# Mutations in an antibody Fv modelled against a plasmid stabilization system family protein

The target is a bacterial plasmid stabilization system family protein.

Target sequence: MDFVVAPEARQDLIEIHNYISNDNPDAGARIIDDIFVAFAKLARRPNMGHLRHDLTTRNVRFWPVHSYLIIYDPNVVPIGIARVLSAYRDITKLME

Starting Fv, with VH and VL each numbered sequentially: VH: QVQLQESGPGLVKPSETLSLTCTVSGFSINDARWHWVRQAPGKGLEWLGVIIRGGVAFYNTPFTSRLTISVDTSKNQFSLKLSSVTAADTAVYYCARGTYTPPWHWGQGTLVTVSS VL: EIVLTQSPDFQSVTPKEKVTITCRASQSVGNNLHWYQQKPDQSPKLLIKHASESVSGIPSRFSGSGSGTDFTLTINSLEAEDAATYYCQQYFIQFTTFGQGTKLEIK

Modelled complex:
């Protein structure tokens, strides 16, 4: 029931934490915790996320947490967390 | 002021389960990140794992099959269980409160010896 | 997993000399690298946080530098009480690793 966080996703998490924590440090910590709880859920049930062919042709799945999308590879063990991106950003461009 | 105190048996037989408890005072167990770190005699610090909000634990890779970290909110405690121990698991075990920025608040550490 | 490699493993030093300890991360940790001092039979003590930020109560002879993958702890004008083992730590929220340690002894 494990997951691996890719370097790009780790950088995404740092940026999310820093962005939220500038306004509210406690909220930053809570958001990151919620994202990690979601990683654990996805590791247990890898196909729980959604395919988003409107956003990418890559064989990855999407799972929302607050205003962020977890983008992960369900087809490897342990699952691979590829990115964690704001839903308000141009996901198609960022997935290139 | 946050204080952490490790407790449990100082001697554990090989193949058995090492079980430790960290008692937290001055802070609610529900509101932080709780770590276990160990240090074998003469060796460096080794992170074992963390438990966060919702009772979700994350373990250092070598320990994923043997280690369980849990929380008892009614006693304001979190615990470590390490199964199938060998002499290599002899170490001082520390519990710590990790904030999202340092400093951590560390317990005093407790020595656990694995011997027949 | 992020591996931290310290150098040197051991150093014997003379008081009042400048001491430099390095830590290299296997992938970027930004500024999320921290330095600890540990004396025998004691818990680790934080010296420097976020690569270069000072910590209240720590002598000014301790300083840190670096970002990304390469970090340095400097002790300017070493004192006898600085004989200890020094660790780097990468820490972001839930996940952490420590360097293998650098032991300093006084000649």
């Amino acid at each position: 029931m494990d997951f691996v966080v890719a370097p790009e996703a780790r950088q995404d998490l740092i940026e999310i934490h820093n962005y939220i924590s500038n306004d509210n440090p406690d909220a930053g910590a809570r958001i990151i915790d919620d994202i990690f709880v979601a990683f654990a859920k996805l590791a247990r049930r890898p196909n729980m996320g959604h395919l988003r062919h409107d956003l990418t042709t890559r064989n990855v799945r999407f799972w929302p947490v607050h205003s962020y999308l977890i983008i992960y590879d369900p087809n490897v063990v342990p699952i691979g967390i590829a990115r964690v991106l704001s839903a308000y950003r141009d996901i198609t461009k960022l997935m290139e | 002021q946050v204080q952490l105190q490790e407790s449990g048996p100082g001697l554990v037989k090989p193949s058995e389960t090492l079980s430790l408890t960290c008692t937290v005072s001055g802070f609610s167990i529900n509101d932080a990140r709780w770590h276990w770190v160990r240090q074998a005699p003469g060796k460096g610090l080794e992170w074992l794992g963390v438990i966060i909000r919702g009772g979700v634990a994350f373990y250092n890779t070598p320990f994923t099959s043997r280690l369980t970290i849990s929380v008892d909110t009614s006693k304001n405690q979190f615990s470590l269980k390490l199964s199938s121990v060998t002499a290599a698991d002899t170490a001082v075990y520390y519990c710590a409160r990790g904030t999202y920025t340092p400093p951590w608040h560390w317990g005093q550490g407790t020595l656990v010896t694995v011997s027949s | 997993e992020i591996v931290l490699t310290q150098s040197p493993d051991f150093q014997s030093v003379t008081p009042k000399e400048k001491v430099t300890i390095t830590c290299r991360a296997s992938q970027s940790v930004g500024n999320n690298l921290h330095w600890y001092q540990q004396k025998p039979d004691q818990s680790p003590k934080l010296l420097i946080k976020h690569a270069s930020e000072s910590v209240s109560g720590i002598p000014s002879r301790f300083s840190g530098s670096g970002s990304g993958t390469d970090f340095t702890l400097t002790i300017n004008s070493l004192e006898a009480e600085d004989a200890a083992t020094y660790y780097c730590q990468q820490y972001f929220i839930q996940f952490t690793t420590f360097g293998q340690g650098t032991k300093l002894e006084i000649k």

All structures and binding effects here are computed estimates that await testing in the laboratory.

## Round 1: VH Y100F and VL N32L

With VH Y100F and VL N32L, predicted binding stays about level. Stripped of its hydroxyl, the CDR-H3 ring at VH 100 still rests on target H17 and adds A29 and I32. VL 32, in CDR-L1, only grazes target I14 as either residue. Elsewhere, VL I2 leaves target R10 and VL Q94 loses its hydrogen bond to target D33, so gains and losses may cancel. The starting Fv remains the working design.

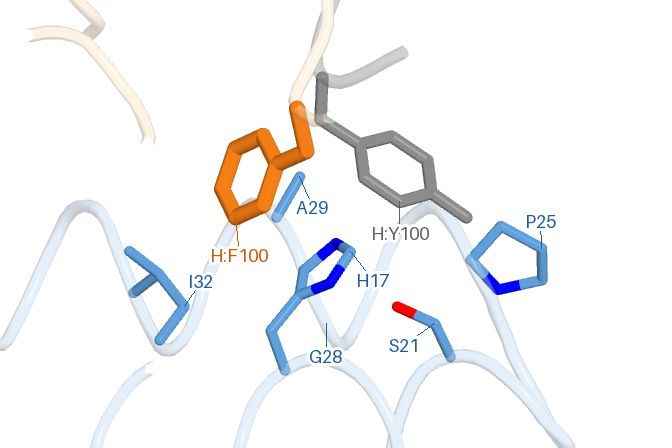
VH Y100F, with the old side chain in gray, the new one in orange, and target residues including H17, A29 and I32 in blue. In every panel, a dashed line is a polar contact in that particular model; the description keeps to bonds found in a majority of the models.

## Round 2: VL G30N, N32H, A51K and Q94N

For VL G30N, N32H, A51K and Q94N, the predicted outcome is a gain of affinity. In CDR-L3, the shorter VL N94 keeps target F36 but gives up the hydrogen bond to D33. VL 32 moves its light contact from target I14 to H17 and N18, while VL 30 and 51 have no lasting partner before or after. The pose shifts, bringing VL I93 onto target I14 at the cost of some packing on target R10, L13 and I32. These contacts do not clearly explain the gain. All four mutations enter the working design.

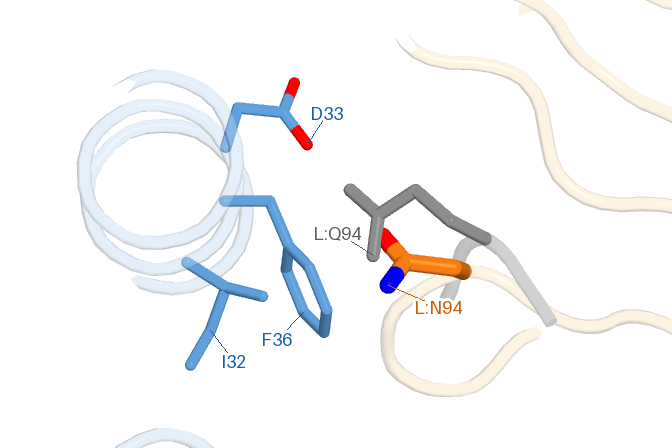
VL Q94N beside target I32, D33 and F36.

## Round 3: VH R53E with VL H32Y, F92Y and F95E

The form carrying VH R53E with VL H32Y, F92Y and F95E is predicted to grip the target far less tightly. VH R53, in CDR-H2, lies against target D33 and forms a salt bridge with D34. Glutamate instead sets a negative charge beside D34, a likely source of repulsion. VL Y32 gains a hydrogen bond to target N18, VL Y92 stays on target I14, and VL E95 loses a faint contact with target R10. None is carried forward.

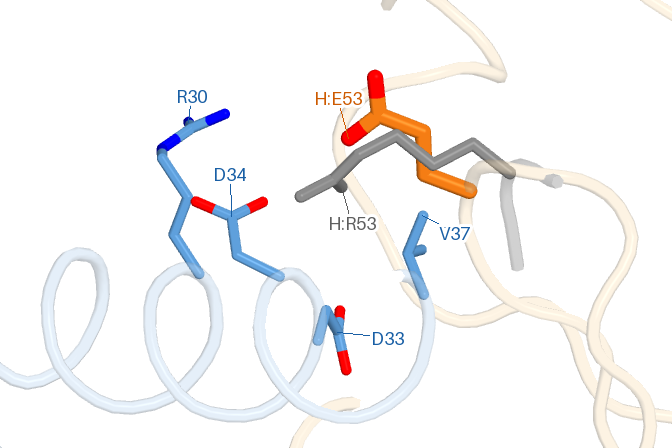
VH R53E near target R30, D33, D34 and V37.

## Round 4: VH F58L and T99H with VL I93H

Here VH F58L and T99H with VL I93H lower computed binding. VL I93 sits among target L13, I14, H17 and F36, whereas histidine reaches only I14, suggesting that a polar ring suits this largely hydrophobic patch poorly. VH L58 keeps target F36, and VH 99 stays off the target either way. The working design is unchanged.

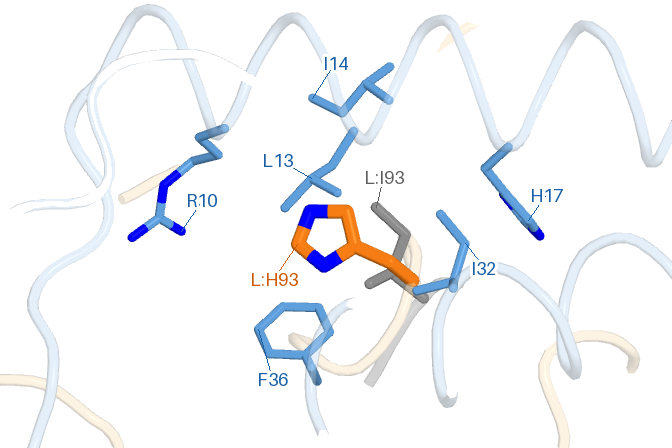
VL I93H among target L13, I14, H17 and F36.

## Round 5: VH R53S, F58H and Y100I

With VH R53S, F58H and Y100I, predicted binding falls steeply. The mutations remove the arginine paired with target D34 and replace the rings resting on target F36 and A29. The variant cannot be placed reliably on the target, so its new contacts are unknown. It is set aside.

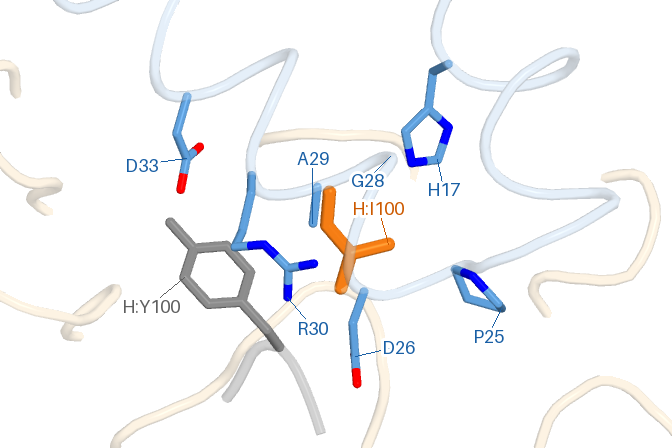
VH Y100I, laid onto the working design's pose, near target A29, R30 and D33.

## Round 6: VL F92L and I93L

VL F92L and I93L give a predicted gain of affinity. VL L92 covers target I14 as phenylalanine does, so that contact does not need a ring. VL L93 keeps target L13, I14 and H17, exchanges F36 for I32, and adds a hydrogen bond from its own backbone to H17. Leucine branches farther from the backbone than isoleucine, which may let CDR-L3 settle better against the helices, although neither mutation is tested alone. Both join the working design.

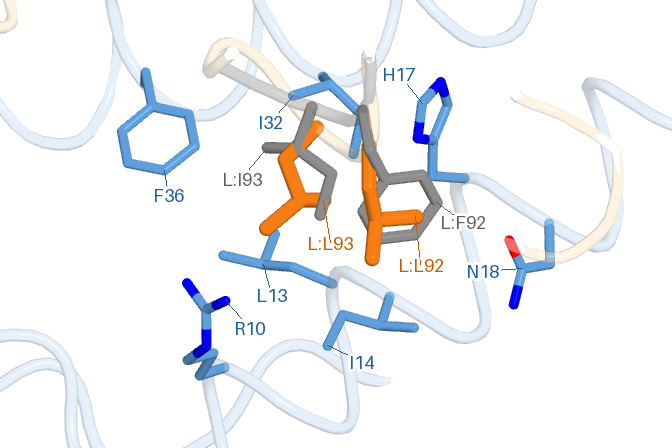
VL F92L and I93L against target L13, I14, H17 and I32.

## Round 7: VH R53N and Y100D

The VH R53N and Y100D form is expected to hold the target much less tightly. Neutral VH N53 loses the salt bridge to target D34 and merely brushes V37. VH Y100 now lies across target A29 and R30 and hydrogen bonds to D33, whereas aspartate packs and hydrogen bonds with H17 instead. Both mutations make the Fv more negative near an acidic stretch of helix, which probably adds to the cost. Neither is kept.

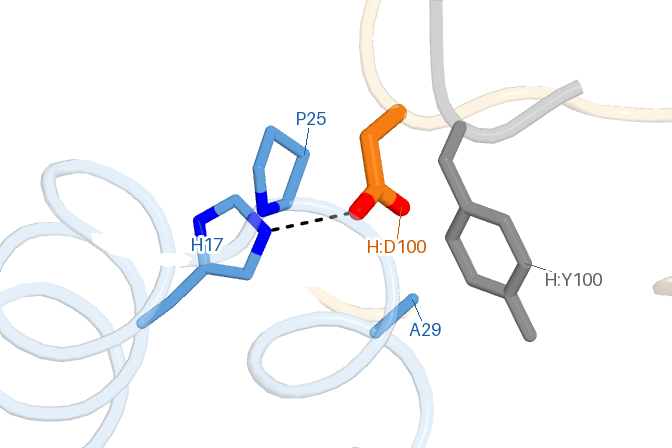
VH Y100D, with the earlier binder laid onto the new pose, near target H17, P25 and A29.

## Round 8: VH R33K and VL H32F

Here VH R33K and VL H32F keep modelled binding roughly steady. In CDR-H1, lysine preserves the salt bridge to target D33, though not arginine's packing there or its hydrogen bond to the A29 backbone. VL F32 lies on target H17 and N18 but cannot form histidine's hydrogen bond to N18. VL N94 trades target F36 for a hydrogen bond to D33. Keeping the charge pair may be what makes the exchange tolerable. The working design stays as it is.

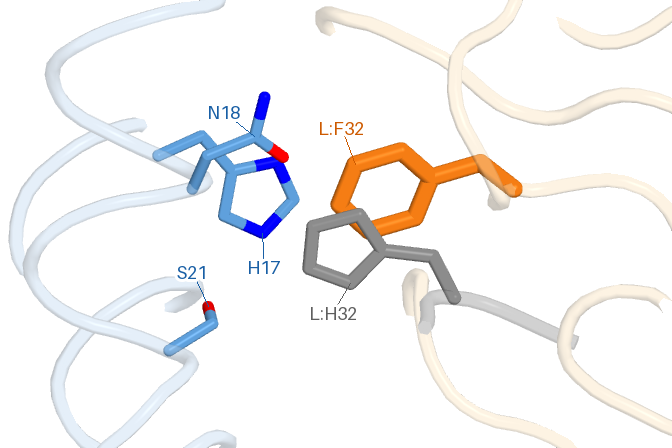
VL H32F beside target H17, N18 and S21.

## Round 9: VH R53F and VL Y91W

With VH R53F and VL Y91W, predicted binding goes down. VH F53 spreads over target D33, D34 and V37, but this packing apparently cannot replace a salt bridge. VL W91 loses tyrosine's slight contact with target H17. Target D33 also loses packing from VH R33 and its hydrogen bond with VH Y100. The pair is dropped.

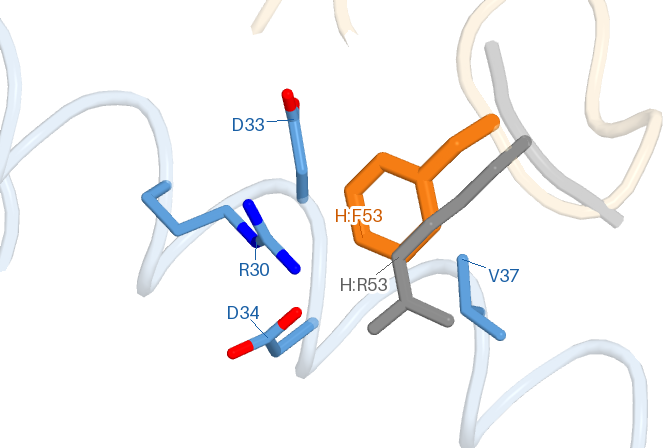
VH R53F near target D33, D34 and V37.

## Round 10: VH R53M and F58W with VL H32N and L93V

For VH R53M and F58W with VL H32N and L93V, the computed outcome is a loss of affinity. VH M53 rests on target V37 with no charge to offer D34. The larger VH W58 extends from target F36 to F3 and V5. VL N32 keeps the hydrogen bond to target N18 but leaves H17, and VL V93 swaps target I32 for F36. VH R33 packing and the VH Y100 hydrogen bond again disappear from target D33. The added hydrophobic contact seems not to repay these losses, and the working design stands.

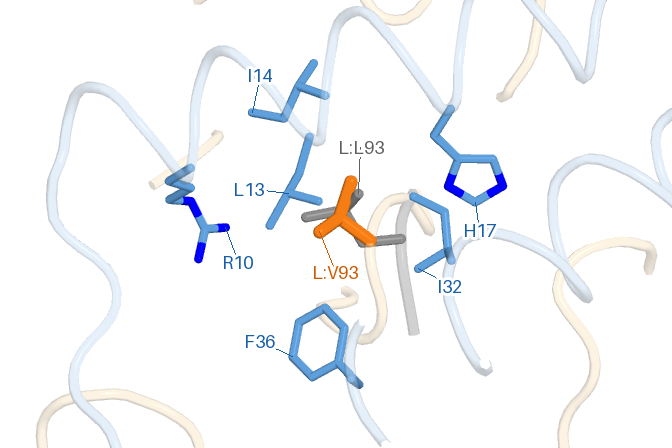
VL L93V among target L13, I14, H17, I32 and F36.

## Round 11: VH G54D and G98S with VL N31I

The form with VH G54D, VH G98S and VL N31I is predicted to grip the target more tightly. In CDR-L1, VL I31 settles on target S21, where asparagine only skims N22. VH D54 makes a marginal new contact with target V37, and VH 98 has no stable partner as either residue. VL N94 leaves target F36 for A29 and I32 and hydrogen bonds to the A29 backbone, while VH Y100 loses its bond to target D33. Closer VL packing may explain the gain, but indirect effects of replacing two flexible glycines cannot be excluded. All three mutations enter the working design.

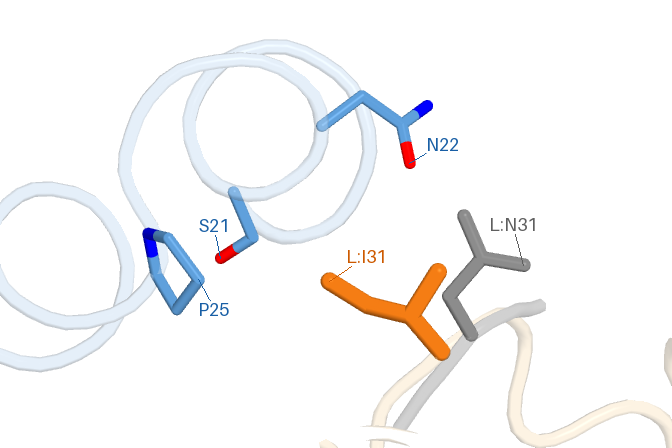
VL N31I beside target S21, N22 and P25.

## Round 12: VL V29I, N30G and N94Q

Here VL V29I, N30G and N94Q lower predicted binding. VL N30 by now rests on target N18, a contact that glycine loses. The longer VL Q94 still hydrogen bonds to target D33 but turns to F36, abandoning I32 and both its packing and its hydrogen bond at A29. VL 29 remains out of contact. CDR-H3 also loses contacts with target D26 and R30. As in round 2, the variant with both asparagines fares better, so they may suit this surface. The working design retains them, along with VL V29.

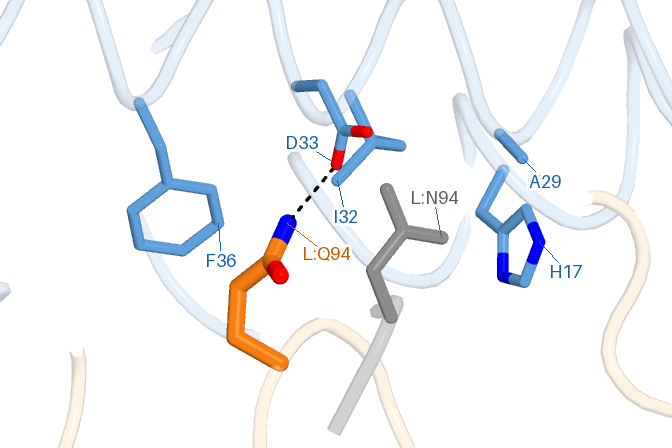
VL N94Q near target A29, I32, D33 and F36.

## Round 13: VH R33N, V56I and F58L

With VH R33N, V56I and F58L, computed binding drops sharply. VH N33 offers target D33 a neutral hydrogen bond in place of a salt bridge and packing. VH I56 keeps target A40 but loses V37, and VH L58 stays on target F36. VH I52 also lifts off target D33 and V37. The missing charge pair is a plausible cause, though it is not isolated. None of the three is adopted.

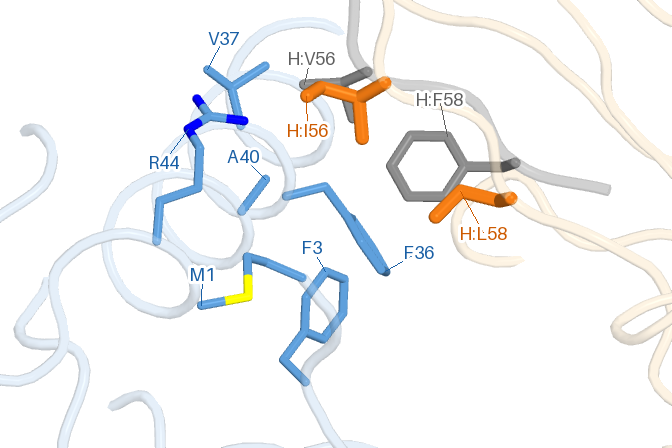
VH V56I and F58L near target F36, V37 and A40.

## Round 14: VH R53P and V56Y with VL Y91F and L93V

VH R53P and V56Y with VL Y91F and L93V give a large predicted loss of affinity. Proline forfeits both the salt bridge to target D34 and packing on V37, and it may distort CDR-H2. VH Y56 reaches target A40 and R44 but leaves V37. VL F91 loses a weak touch on target H17, and VL V93 trades packing on target H17 for F36 while keeping its backbone hydrogen bond. The pose shifts, and VH I52 disengages. The working design is unchanged.

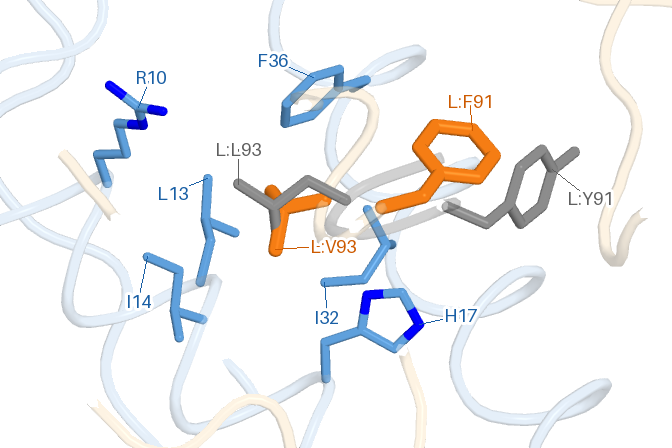
VL L93V and Y91F near target L13, I14, H17 and F36.

## Round 15: VH R33Y and Y100H with VL Y91W and L93I

The form carrying VH R33Y and Y100H with VL Y91W and L93I is expected to bind far less tightly. It replaces the arginine paired with target D33, the tyrosine covering target D26, A29 and R30, and the leucine in the patch around target I14. No dependable model of the complex emerges, so the loss cannot be traced to particular contacts. The variant is not retained.

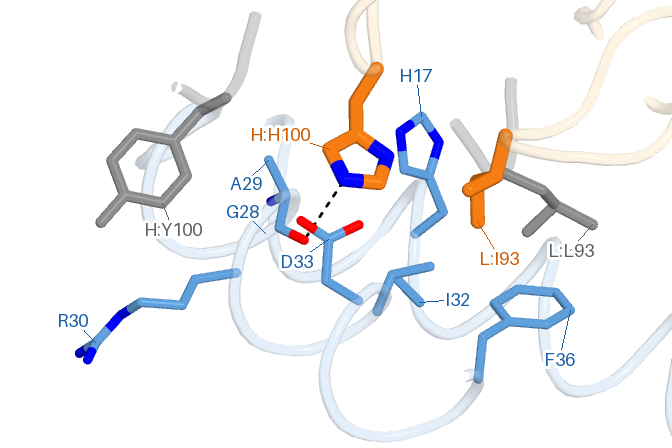
VL L93I and VH Y100H with target H17, A29, I32 and D33.

## Round 16: VH R33K and R53K

Here VH R33K and R53K lower modelled binding. The lysines keep the salt bridges to target D33 and D34 and the packing on D33 and V37, so their own contacts do not explain the result. Alongside some gains elsewhere, VH I52 loses target V37, VH V56 loses target A40, and VL Q27 loses its hydrogen bond to target R10. Arginine's longer reach may position the surrounding loops better. VH R33K appears tolerated in round 8, which points tentatively to VH R53K or to the combination. Both arginines stay.

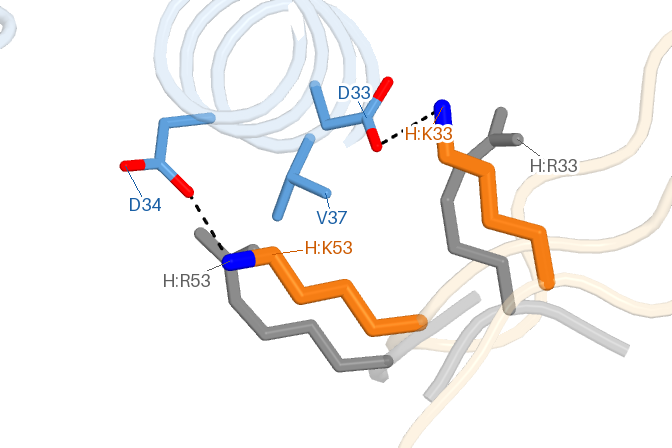
VH R33K and R53K facing target D33, D34 and V37.

## Round 17: VH R33N and V56W with VL L92V

With VH R33N, VH V56W and VL L92V, predicted binding goes down by a wide margin. VH N33 again reduces the salt bridge with target D33 to a hydrogen bond. Bulky VH W56 keeps target A40 and reaches M1, D2 and F3, but leaves V37. The shorter VL V92 loses target I14 and only grazes H17. New salt bridges, from VH R53 to target D33 and from VH D54 to target R44, seem unable to compensate. The working design stands.

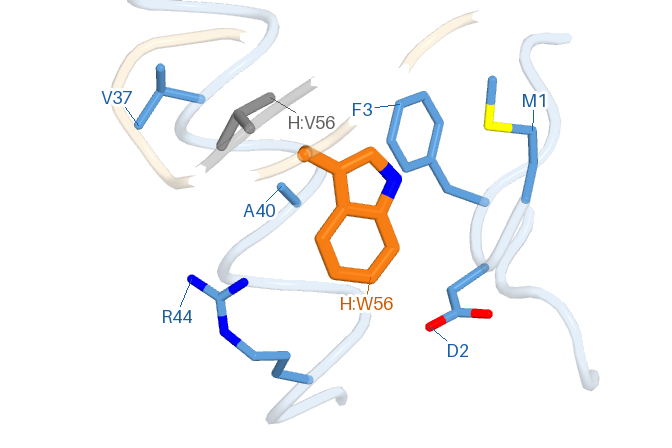
VH V56W near target M1, D2, F3, V37 and A40.

## Round 18: VH R33M, I52R and F58W

For VH R33M, I52R and F58W, the predicted outcome is a large loss of affinity. Methionine removes the charge facing target D33, arginine replaces a compact side chain lying on target D33 and V37, and tryptophan enlarges the ring on target F36. An arginine at VH 52 does not rescue this combination, and the pose is too uncertain to show why. The mutations are not carried forward.

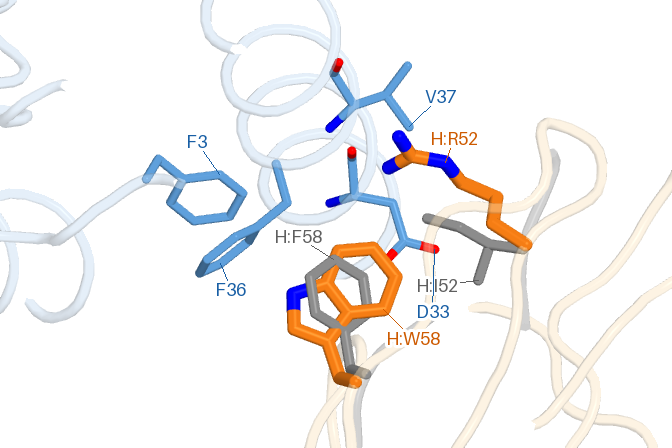
VH I52R and F58W, laid onto the working design's pose, near target F3, D33, F36 and V37.

## The final design and what the predictions favor

The best design is the working design from round 11, which is predicted to bind far better than the starting Fv. It carries VH G54D and G98S with VL G30N, N31I, N32H, A51K, F92L, I93L and Q94N.

Final sequences: VH: QVQLQESGPGLVKPSETLSLTCTVSGFSINDARWHWVRQAPGKGLEWLGVIIRDGVAFYNTPFTSRLTISVDTSKNQFSLKLSSVTAADTAVYYCARSTYTPPWHWGQGTLVTVSS VL: EIVLTQSPDFQSVTPKEKVTITCRASQSVNIHLHWYQQKPDQSPKLLIKHKSESVSGIPSRFSGSGSGTDFTLTINSLEAEDAATYYCQQYLLNFTTFGQGTKLEIK

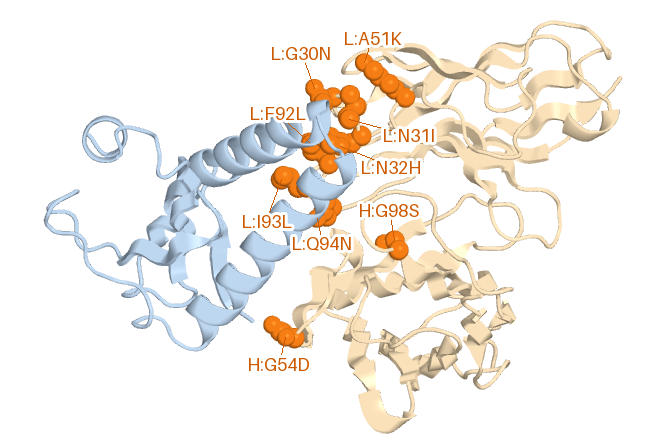
The final complex, with the target in pale blue, the binder in pale orange, and side chains that differ from the start as orange spheres.

Every round combines mutations, so preferences at single positions are inferences. The predictions most consistently favor positive charge opposite target D33 and D34, supplied by VH R33 and R53. Every variant that replaces VH R53 or removes the charge at VH 33 fares worse, while lysine at VH 33 appears tolerable in one setting. Around these charge pairs, the favored residues are compact hydrophobic VH I52 and V56 on target V37, VH F58 and VL F95 on target F36, and an aromatic VH Y100 over target A29, with VH T101 hydrogen bonding to target D26.

On the VL side, the predictions favor leucines at VL 92 and 93 for the patch formed by target L13, I14, H17 and I32, and a short amide at VL 94 for hydrogen bonds to target A29 and D33. VL N30, I31 and H32 extend the interface across target H17, N18 and S21.

The predictions argue against acidic side chains at VH 53 or 100, histidine at VL 93, and large aromatic residues at VH 56. They also disfavor giving up either salt bridge for extra packing, a trade that comes with weaker computed binding wherever it appears.